Side-chain changes in a nanobody directed at a peptidyl-prolyl isomerase

The target is a eukaryotic peptidyl-prolyl cis-trans isomerase.

Target sequence: MFGPTATASHVLVKDRARAEALKAEIEADVAGGAPLRAKFARVAEQHSTCPSAKKGGELGAFKPGQMVKEFDAVVFSGEIGAVLGPVDTQFGSHLILVTDREEAKK

Starting nanobody, numbered sequentially along the chain: EVQLVESGGGLVRAGGSLRLSCAASLRLFTDNDYVVGWFRQDPGKEREFVAAIILKTGAASYPDSVKGRFTISKDNARNAVYLQMNNLKPEDTAVYYCAVDSAMRTSPKFYEYWGQGTQVTVSS

Predicted complex (target, then binder):
Amino acid sequence: MFGPTATASHVLVKDRARAEALKAEIEADVAGGAPLRAKFARVAEQHSTCPSAKKGGELGAFKPGQMVKEFDAVVFSGEIGAVLGPVDTQFGSHLILVTDREEAKK
Amino acid sequence: EVQLVESGGGLVRAGGSLRLSCAASLRLFTDNDYVVGWFRQDPGKEREFVAAIILKTGAASYPDSVKGRFTISKDNARNAVYLQMNNLKPEDTAVYYCAVDSAMRTSPKFYEYWGQGTQVTVSS
């Protein structure tokens, strides 16, 4: 049975205050004309503690249950193309960018 | 080629403790570019997530079934990752595997390198 699938990137940092500061930086630069996906990727490369930082924070495509539960909840309900978060997990605090989401096939 | 070897399994009574070790070939764990996970498997079942650690920061995550009882840790000097298992229960009986991922995922399908496993048996 096919379930929903999402494609997302993230920035993982040590604590929520740092994640909030980075979110504000991204949103300000985007408001000033920066391309969101490029800016988010740059911030991930420079600041994220996850190994995905080397790929601009890209996590690829995944189904519900394939990430920690707090992360999954945001990815499968959040607005595509927005900087979501901060989301706190046992790993730290995440900013999330969902780039695609496909609903389950019937 | 990357090789992972688990050790430290065995037979223990309920309430007891074991420490599993995951040793890696090469400088895998010292590069800090990976997530190391522990998974466990009963015969005929899918592998179940038990713990993961981001090598760069030491941040770790656990499912509720083991949180508070299991601790994953890194030893840079020995190029090893450990799983300390306390207050063991019969339902913790399984083959335990360590594995490596280039991102922080909890599904076994994303993990690129796997050890051969070590048996843990908890008797009531």

All structures and outcomes here are computed, not measured, and each effect comes from comparing predicted interfaces.

(1) The first candidate, A59V/S107T, changes two small residues of the starting design, which serves as the parent sequence. Binder Ala59 in CDR2 rests on target Phe91, and binder Ser107 in CDR3 lies against target Gln66. With these changes, the complex is predicted to form far less readily. No reliable binding arrangement emerges. Both new side chains branch at the beta carbon, and either may crowd a close fit.

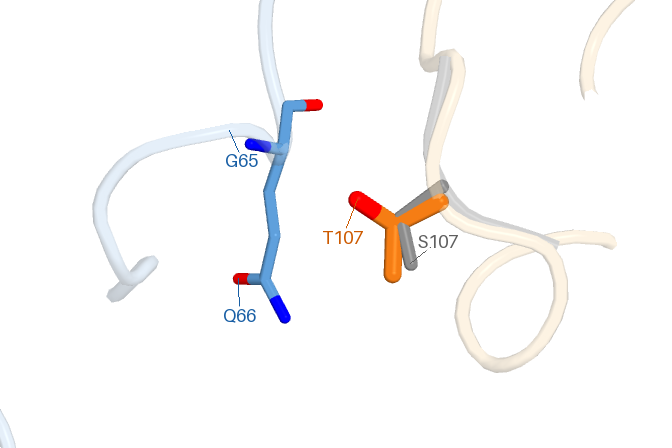
S107T near target Gly65 and Gln66, overlaid on the parent's pose, with the old side chain gray, the new one orange and target residues blue. Each close-up shows one of several predicted models, with close polar atoms joined by dashes; a bond that most other predictions lack is treated as absent in the text.

(2) S102Y/F110D alters CDR3, where Ser102 grazes target Pro51 and Ser52, and Phe110 lies against target Phe62 and Gln66. In this variant, predicted recognition is far poorer, and the binder's placement is uncertain. Aspartate would be a poor substitute for an aromatic ring beside Phe62, though the bulky tyrosine may share the blame.

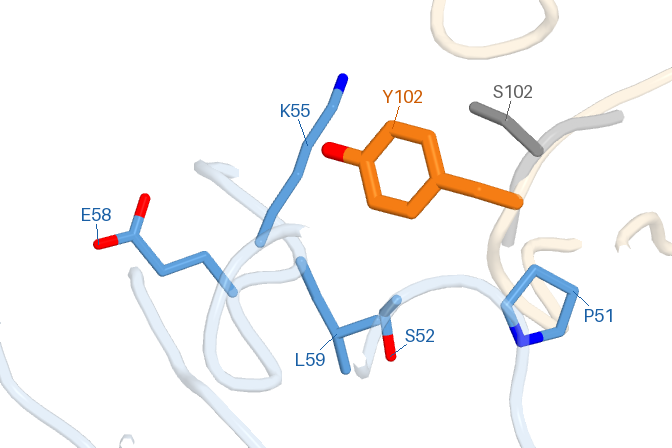
S102Y with target Pro51, Ser52, Lys55, Glu58 and Leu59.

(3) T57S/S61N falls in CDR2. Thr57 touches target Thr49, while Ser61 hydrogen-bonds to target Gln90 and nestles against both it and Phe91. The pair severely impairs modelled binding and leaves no dependable picture of the contacts. Losing threonine's methyl group or replacing serine's compact hydroxyl with an amide could each be responsible.

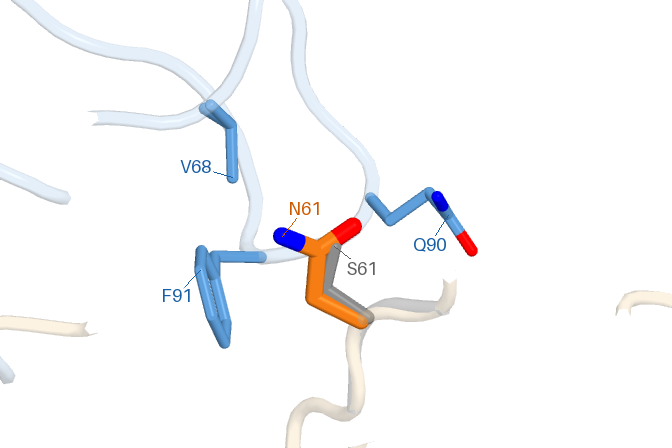
S61N overlaid on the parent's pose, with target Val68, Gln90 and Phe91.

(4) T106Y replaces a CDR3 threonine whose backbone hydrogen-bonds to the backbone of target Gln66. This form of the binder is expected to grip the target less tightly, and it cannot be positioned with confidence. Tyrosine retains the same backbone groups, so its large ring may be preventing the two loops from approaching closely.

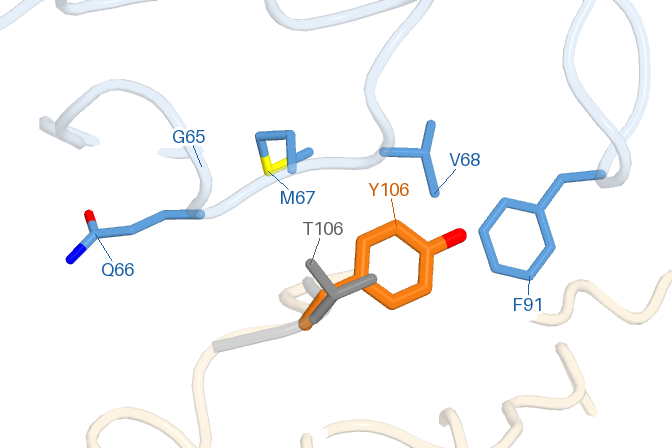
T106Y overlaid on the parent's pose, with target Gly65, Gln66, Met67, Val68 and Phe91.

(5) A59D/S61T changes two CDR2 residues that meet target Phe91, with Ser61 also bonding to Gln90. Checked in silico, it looks like a large downgrade, with no well-defined complex. Aspartate would bring a charge against an aromatic face, and threonine adds a methyl group where space may be short. Their effects cannot be separated.

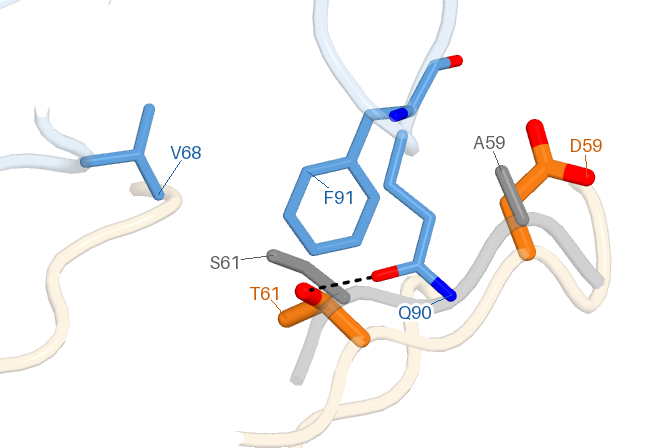
S61T and A59D with target Val68, Gln90 and Phe91.

(6) S61D changes only the serine that contacts target Gln90 and Phe91. If the binder undergoes this change, its complex is predicted to form far less readily. The new contacts are unresolved, but here position 61 alone accounts for the loss. Together with the asparagine and threonine candidates, this suggests a tight site suited to a very small, neutral hydrogen-bonding group.

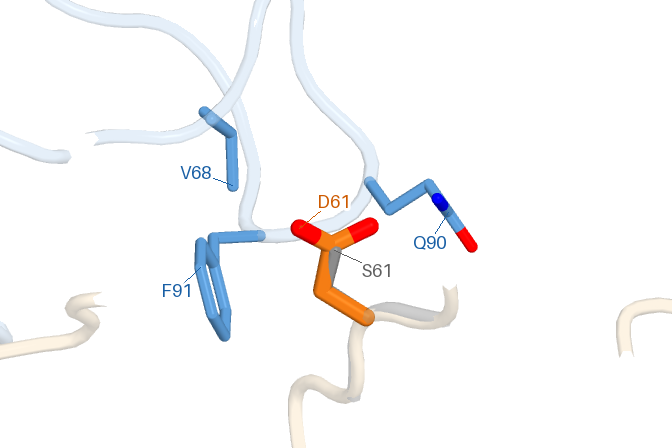
S61D overlaid on the parent's pose, with target Val68, Gln90 and Phe91.

(7) R105P removes a CDR3 arginine that hydrogen-bonds to the backbone of target Leu59 and leans on target Met67. In this variant, computed recognition is poorer, and no trustworthy arrangement is found. Proline lacks the reach of arginine and restricts the backbone, which may distort the loop next to Thr106.

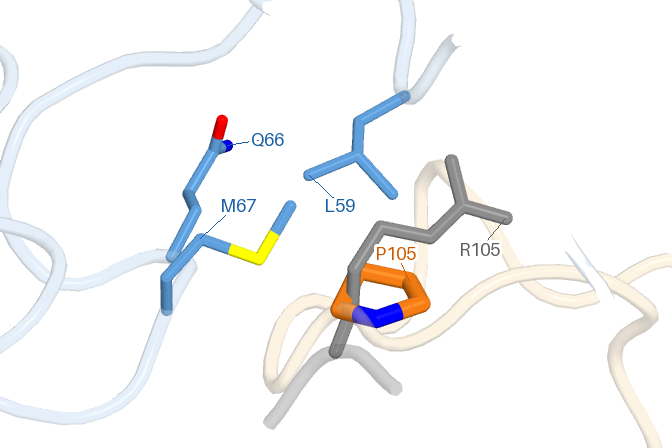
R105P with target Leu59, Gln66 and Met67.

(8) R105M replaces the same arginine, the partner of target Leu59 and Met67, with methionine. The change improves predicted binding. Met105 keeps the Met67 contact while giving up the hydrogen bond, so that bond is evidently dispensable. A long, flexible, uncharged side chain probably suits this nonpolar surface better than either arginine or proline. The R105M candidate becomes the parent sequence.

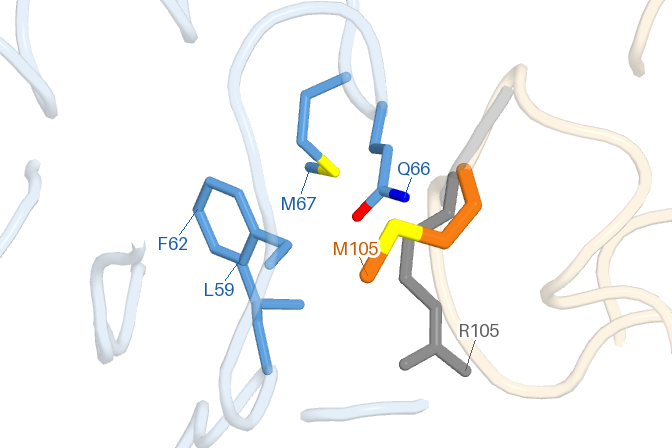
R105M with target Leu59, Phe62, Gln66 and Met67.

(9) D33N/S61V changes CDR1 Asp33, which forms a salt bridge with target Lys54, and Ser61, the hydrogen-bond partner of target Gln90. This form is predicted to grip the target far less tightly than the parent sequence, and its position is left in doubt. Valine is bulkier than serine and has no hydroxyl, which fits the earlier results at 61. Any effect of neutralizing Asp33 is hidden.

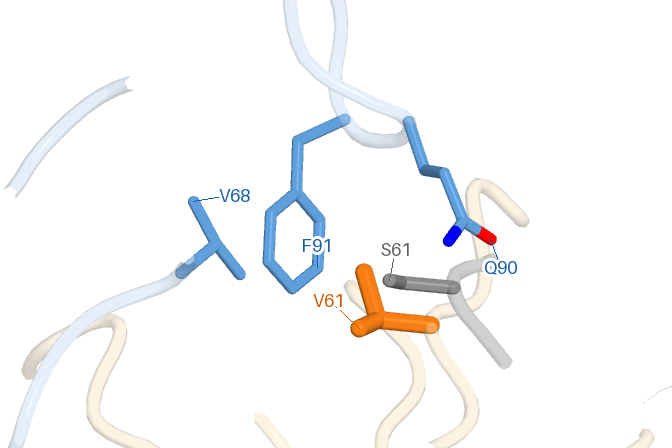
S61V with target Val68, Gln90 and Phe91.

(10) I54T/S102E alters Ile54 in CDR2, which presses on target Phe91, and Ser102, which skims target Pro51 and Ser52. In silico, the pair looks like a major downgrade and yields no credible arrangement. A smaller, more polar threonine may cover the Phe91 ring poorly, but neither change is tested alone.

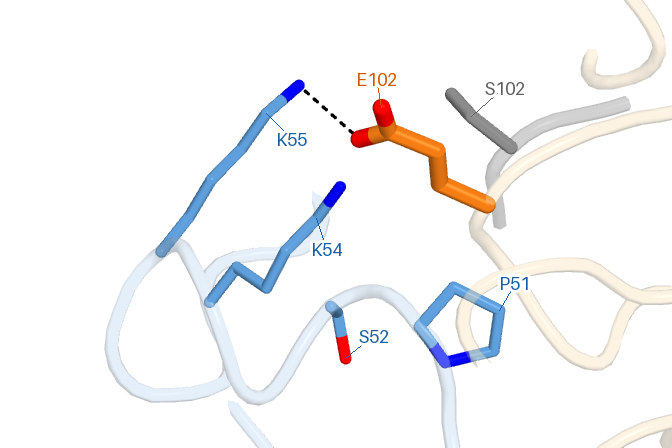
S102E with target Pro51, Ser52, Lys54 and Lys55.

(11) D33A/V35I lies in CDR1, where Asp33 pairs with target Lys54 and Val35 sits on target Pro51. With these changes, the complex is expected to form less readily. Ala33 only brushes Pro51 and Lys54, while Ile35 retains the proline contact. Alanine may be too short to engage the lysine, or isoleucine may fit less well than valine.

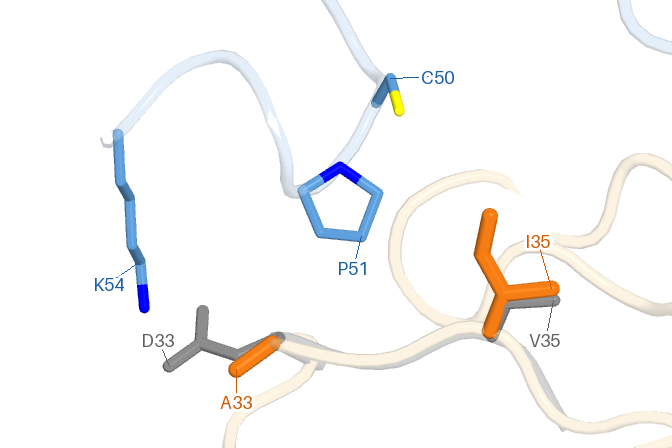
D33A and V35I with target Cys50, Pro51 and Lys54.

(12) S102H/F110L changes Ser102, in faint contact with target Pro51 and Ser52, and Phe110, which meets target Phe62 and Gln66. Modelled recognition is poorer in this variant. His102 makes a backbone-to-backbone hydrogen bond with Ser52, and binder Asp33 settles against target Lys54. Leu110, however, keeps Gln66 and loses Phe62. As with aspartate at 110, the missing aromatic contact is a plausible cause.

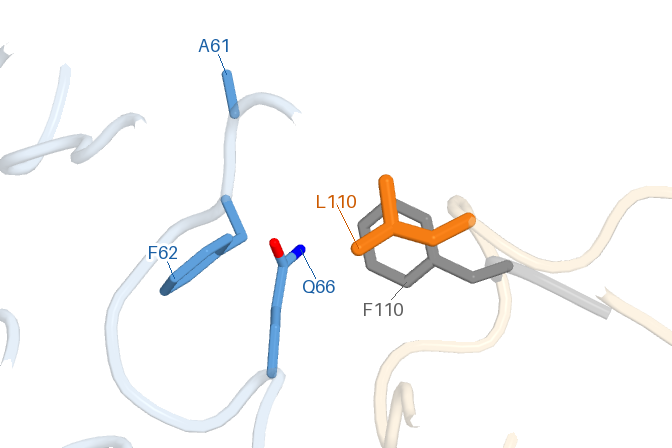
F110L with target Ala61, Phe62 and Gln66.

(13) D33N/M104I changes the salt-bridge partner of target Lys54 together with a CDR3 methionine lying among target His10, Met67, Phe91 and His94. The pair greatly improves predicted binding. Asn33 stays against Lys54 without the salt bridge. Ile104 retains His10, Met67 and Phe91, and exchanges His94 for Cys50. A branched, less flexible side chain may fit this pocket better, although the gain belongs to the pair. Both changes join R105M in the parent sequence.

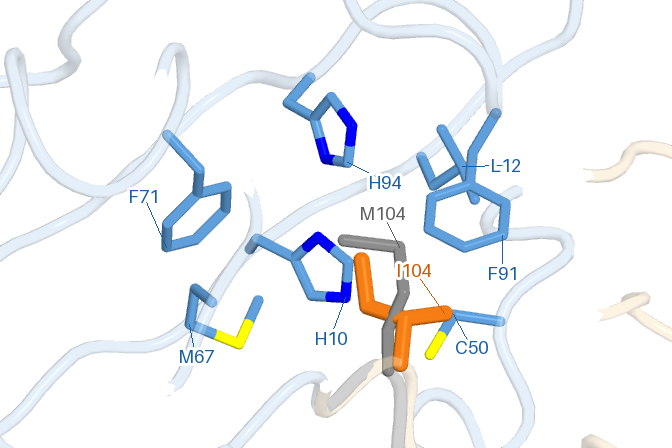
M104I with target His10, Leu12, Cys50, Met67, Phe71, Phe91 and His94.

(14) S102E/T106I alters CDR3 again. In the current parent sequence, Ser102 makes a backbone-to-backbone hydrogen bond with target Ser52, while Thr106 bonds to the backbone of target Gly65 and Gln66 and touches Val68. The new form is expected to grip the target more tightly.

Glu102 keeps the Ser52 bond and adds a salt bridge to target Lys54, perhaps taking over the former role of Asp33. Ile106 loses the Gly65 bond, keeps the backbone pairing with Gln66 and lies against Gln66, Met67 and Val68. Unlike tyrosine, it resembles threonine in shape, and may add nonpolar contact without crowding. Either change could supply the gain, and both enter the parent sequence. Glutamate's acceptability here also points toward I54T as the trouble in candidate 10, though the background differs.

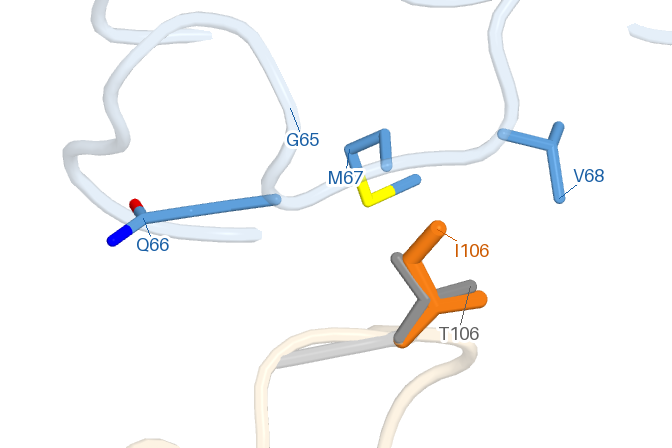
T106I with target Gly65, Gln66, Met67 and Val68.

(15) T30I/T57V replaces CDR1 Thr30, which has no lasting contact with the target, and CDR2 Thr57, which touches target Thr49. Checked in silico, the pair makes little difference. Ile30 remains unengaged, Val57 preserves the Thr49 contact, and binder Asn33 now meets target Pro51. The hydroxyl at 57 therefore seems unnecessary when the branched shape is kept. The parent sequence is retained.

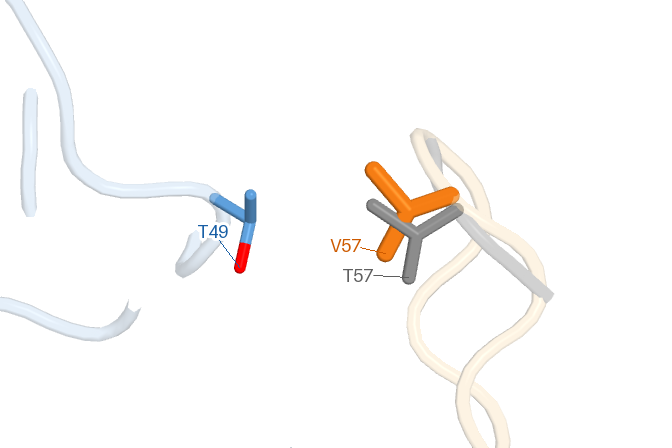
T57V with target Thr49.

(16) S107T, now on its own, adds a methyl group to the serine beside target Gln66. With this change, the complex is predicted to form less readily. Thr107 still meets Gln66, but binder Ile104 loses target Cys50 and binder Phe110 loses target Phe62. The added bulk appears to shift CDR3 at its neighbors' expense, and may also have contributed to the outcome of candidate 1.

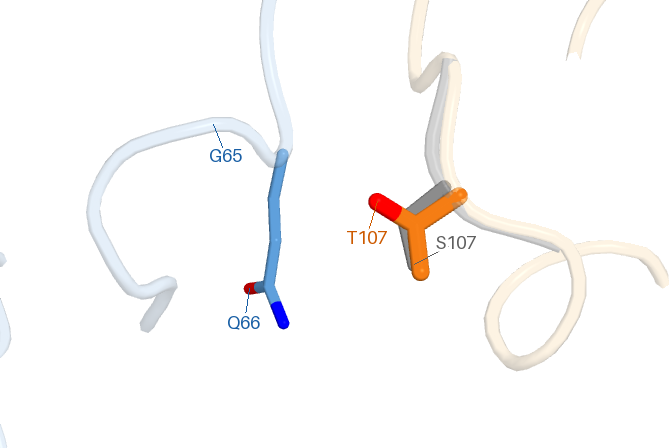
S107T with target Gly65 and Gln66.

(17) K56S/A59L changes CDR2 Lys56, at the fringe of target Ser48 and Thr49, and Ala59, which rests on target Phe91. Predicted recognition is far poorer in this variant. Ser56 hydrogen-bonds to the Thr49 backbone, and binder Thr57 reaches target Lys14. Leu59 still contacts Phe91, but binder Ala52 no longer does. Leucine may wedge CDR2 away from the ring, consistent with the valine and aspartate candidates at 59, although each carries a second change.

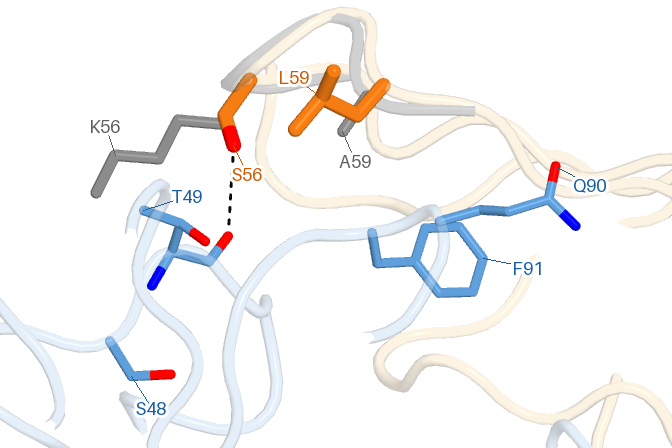
A59L and K56S with target Ser48, Thr49, Gln90 and Phe91.

The best design overall is candidate 14, which carries D33N/S102E/M104I/R105M/T106I. It is predicted to bind far better than the starting nanobody, with a confidently modelled interface.

Final sequence: EVQLVESGGGLVRAGGSLRLSCAASLRLFTDNNYVVGWFRQDPGKEREFVAAIILKTGAASYPDSVKGRFTISKDNARNAVYLQMNNLKPEDTAVYYCAVDEAIMISPKFYEYWGQGTQVTVSS

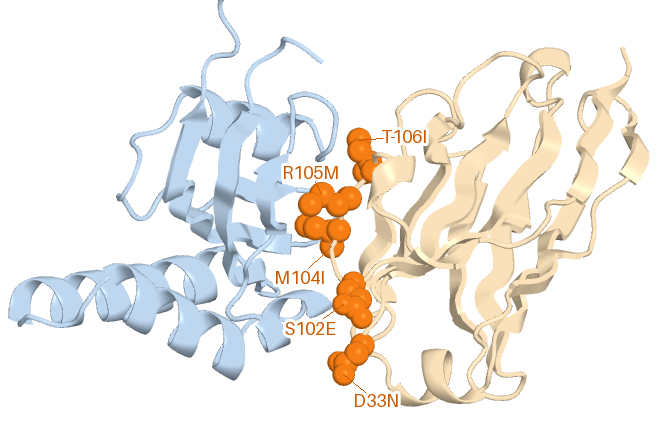
The whole final complex, with the target pale blue, the binder pale orange and the side chains that differ from the start as orange spheres.

Against this target, the predictions favor a nonpolar stretch of CDR3 gathered around target Met67. Binder Ile104 also reaches His10, Cys50 and Phe91, flexible Met105 reaches Leu59, and Ile106 covers Val68 while pairing its backbone with Gln66. Of these, only methionine at 105 shows its benefit in isolation. Beside them, the favored binder keeps a small serine at 107 and an aromatic ring at 110 for target Phe62. At the target's helical edge, binder Val35 covers Pro51 and an acidic residue at 102 pairs with Lys54, while position 33 can be neutral asparagine.

Around target Phe91, the predictions favor leaving CDR2 as it is, with small Ala52 and Ala59, nonpolar Ile54, and Ser61. That serine and the backbone of framework Tyr62 hydrogen-bond to target Gln90. Position 57 appears to accept either threonine or valine against target Thr49.

The clearest changes to avoid are aspartate at 61, proline at 105, tyrosine at 106 and threonine at 107, each unfavorable alone. Paired changes also argue, less directly, against other replacements of Ser61, larger residues at 59, a polar residue at 54 and loss of the ring at 110.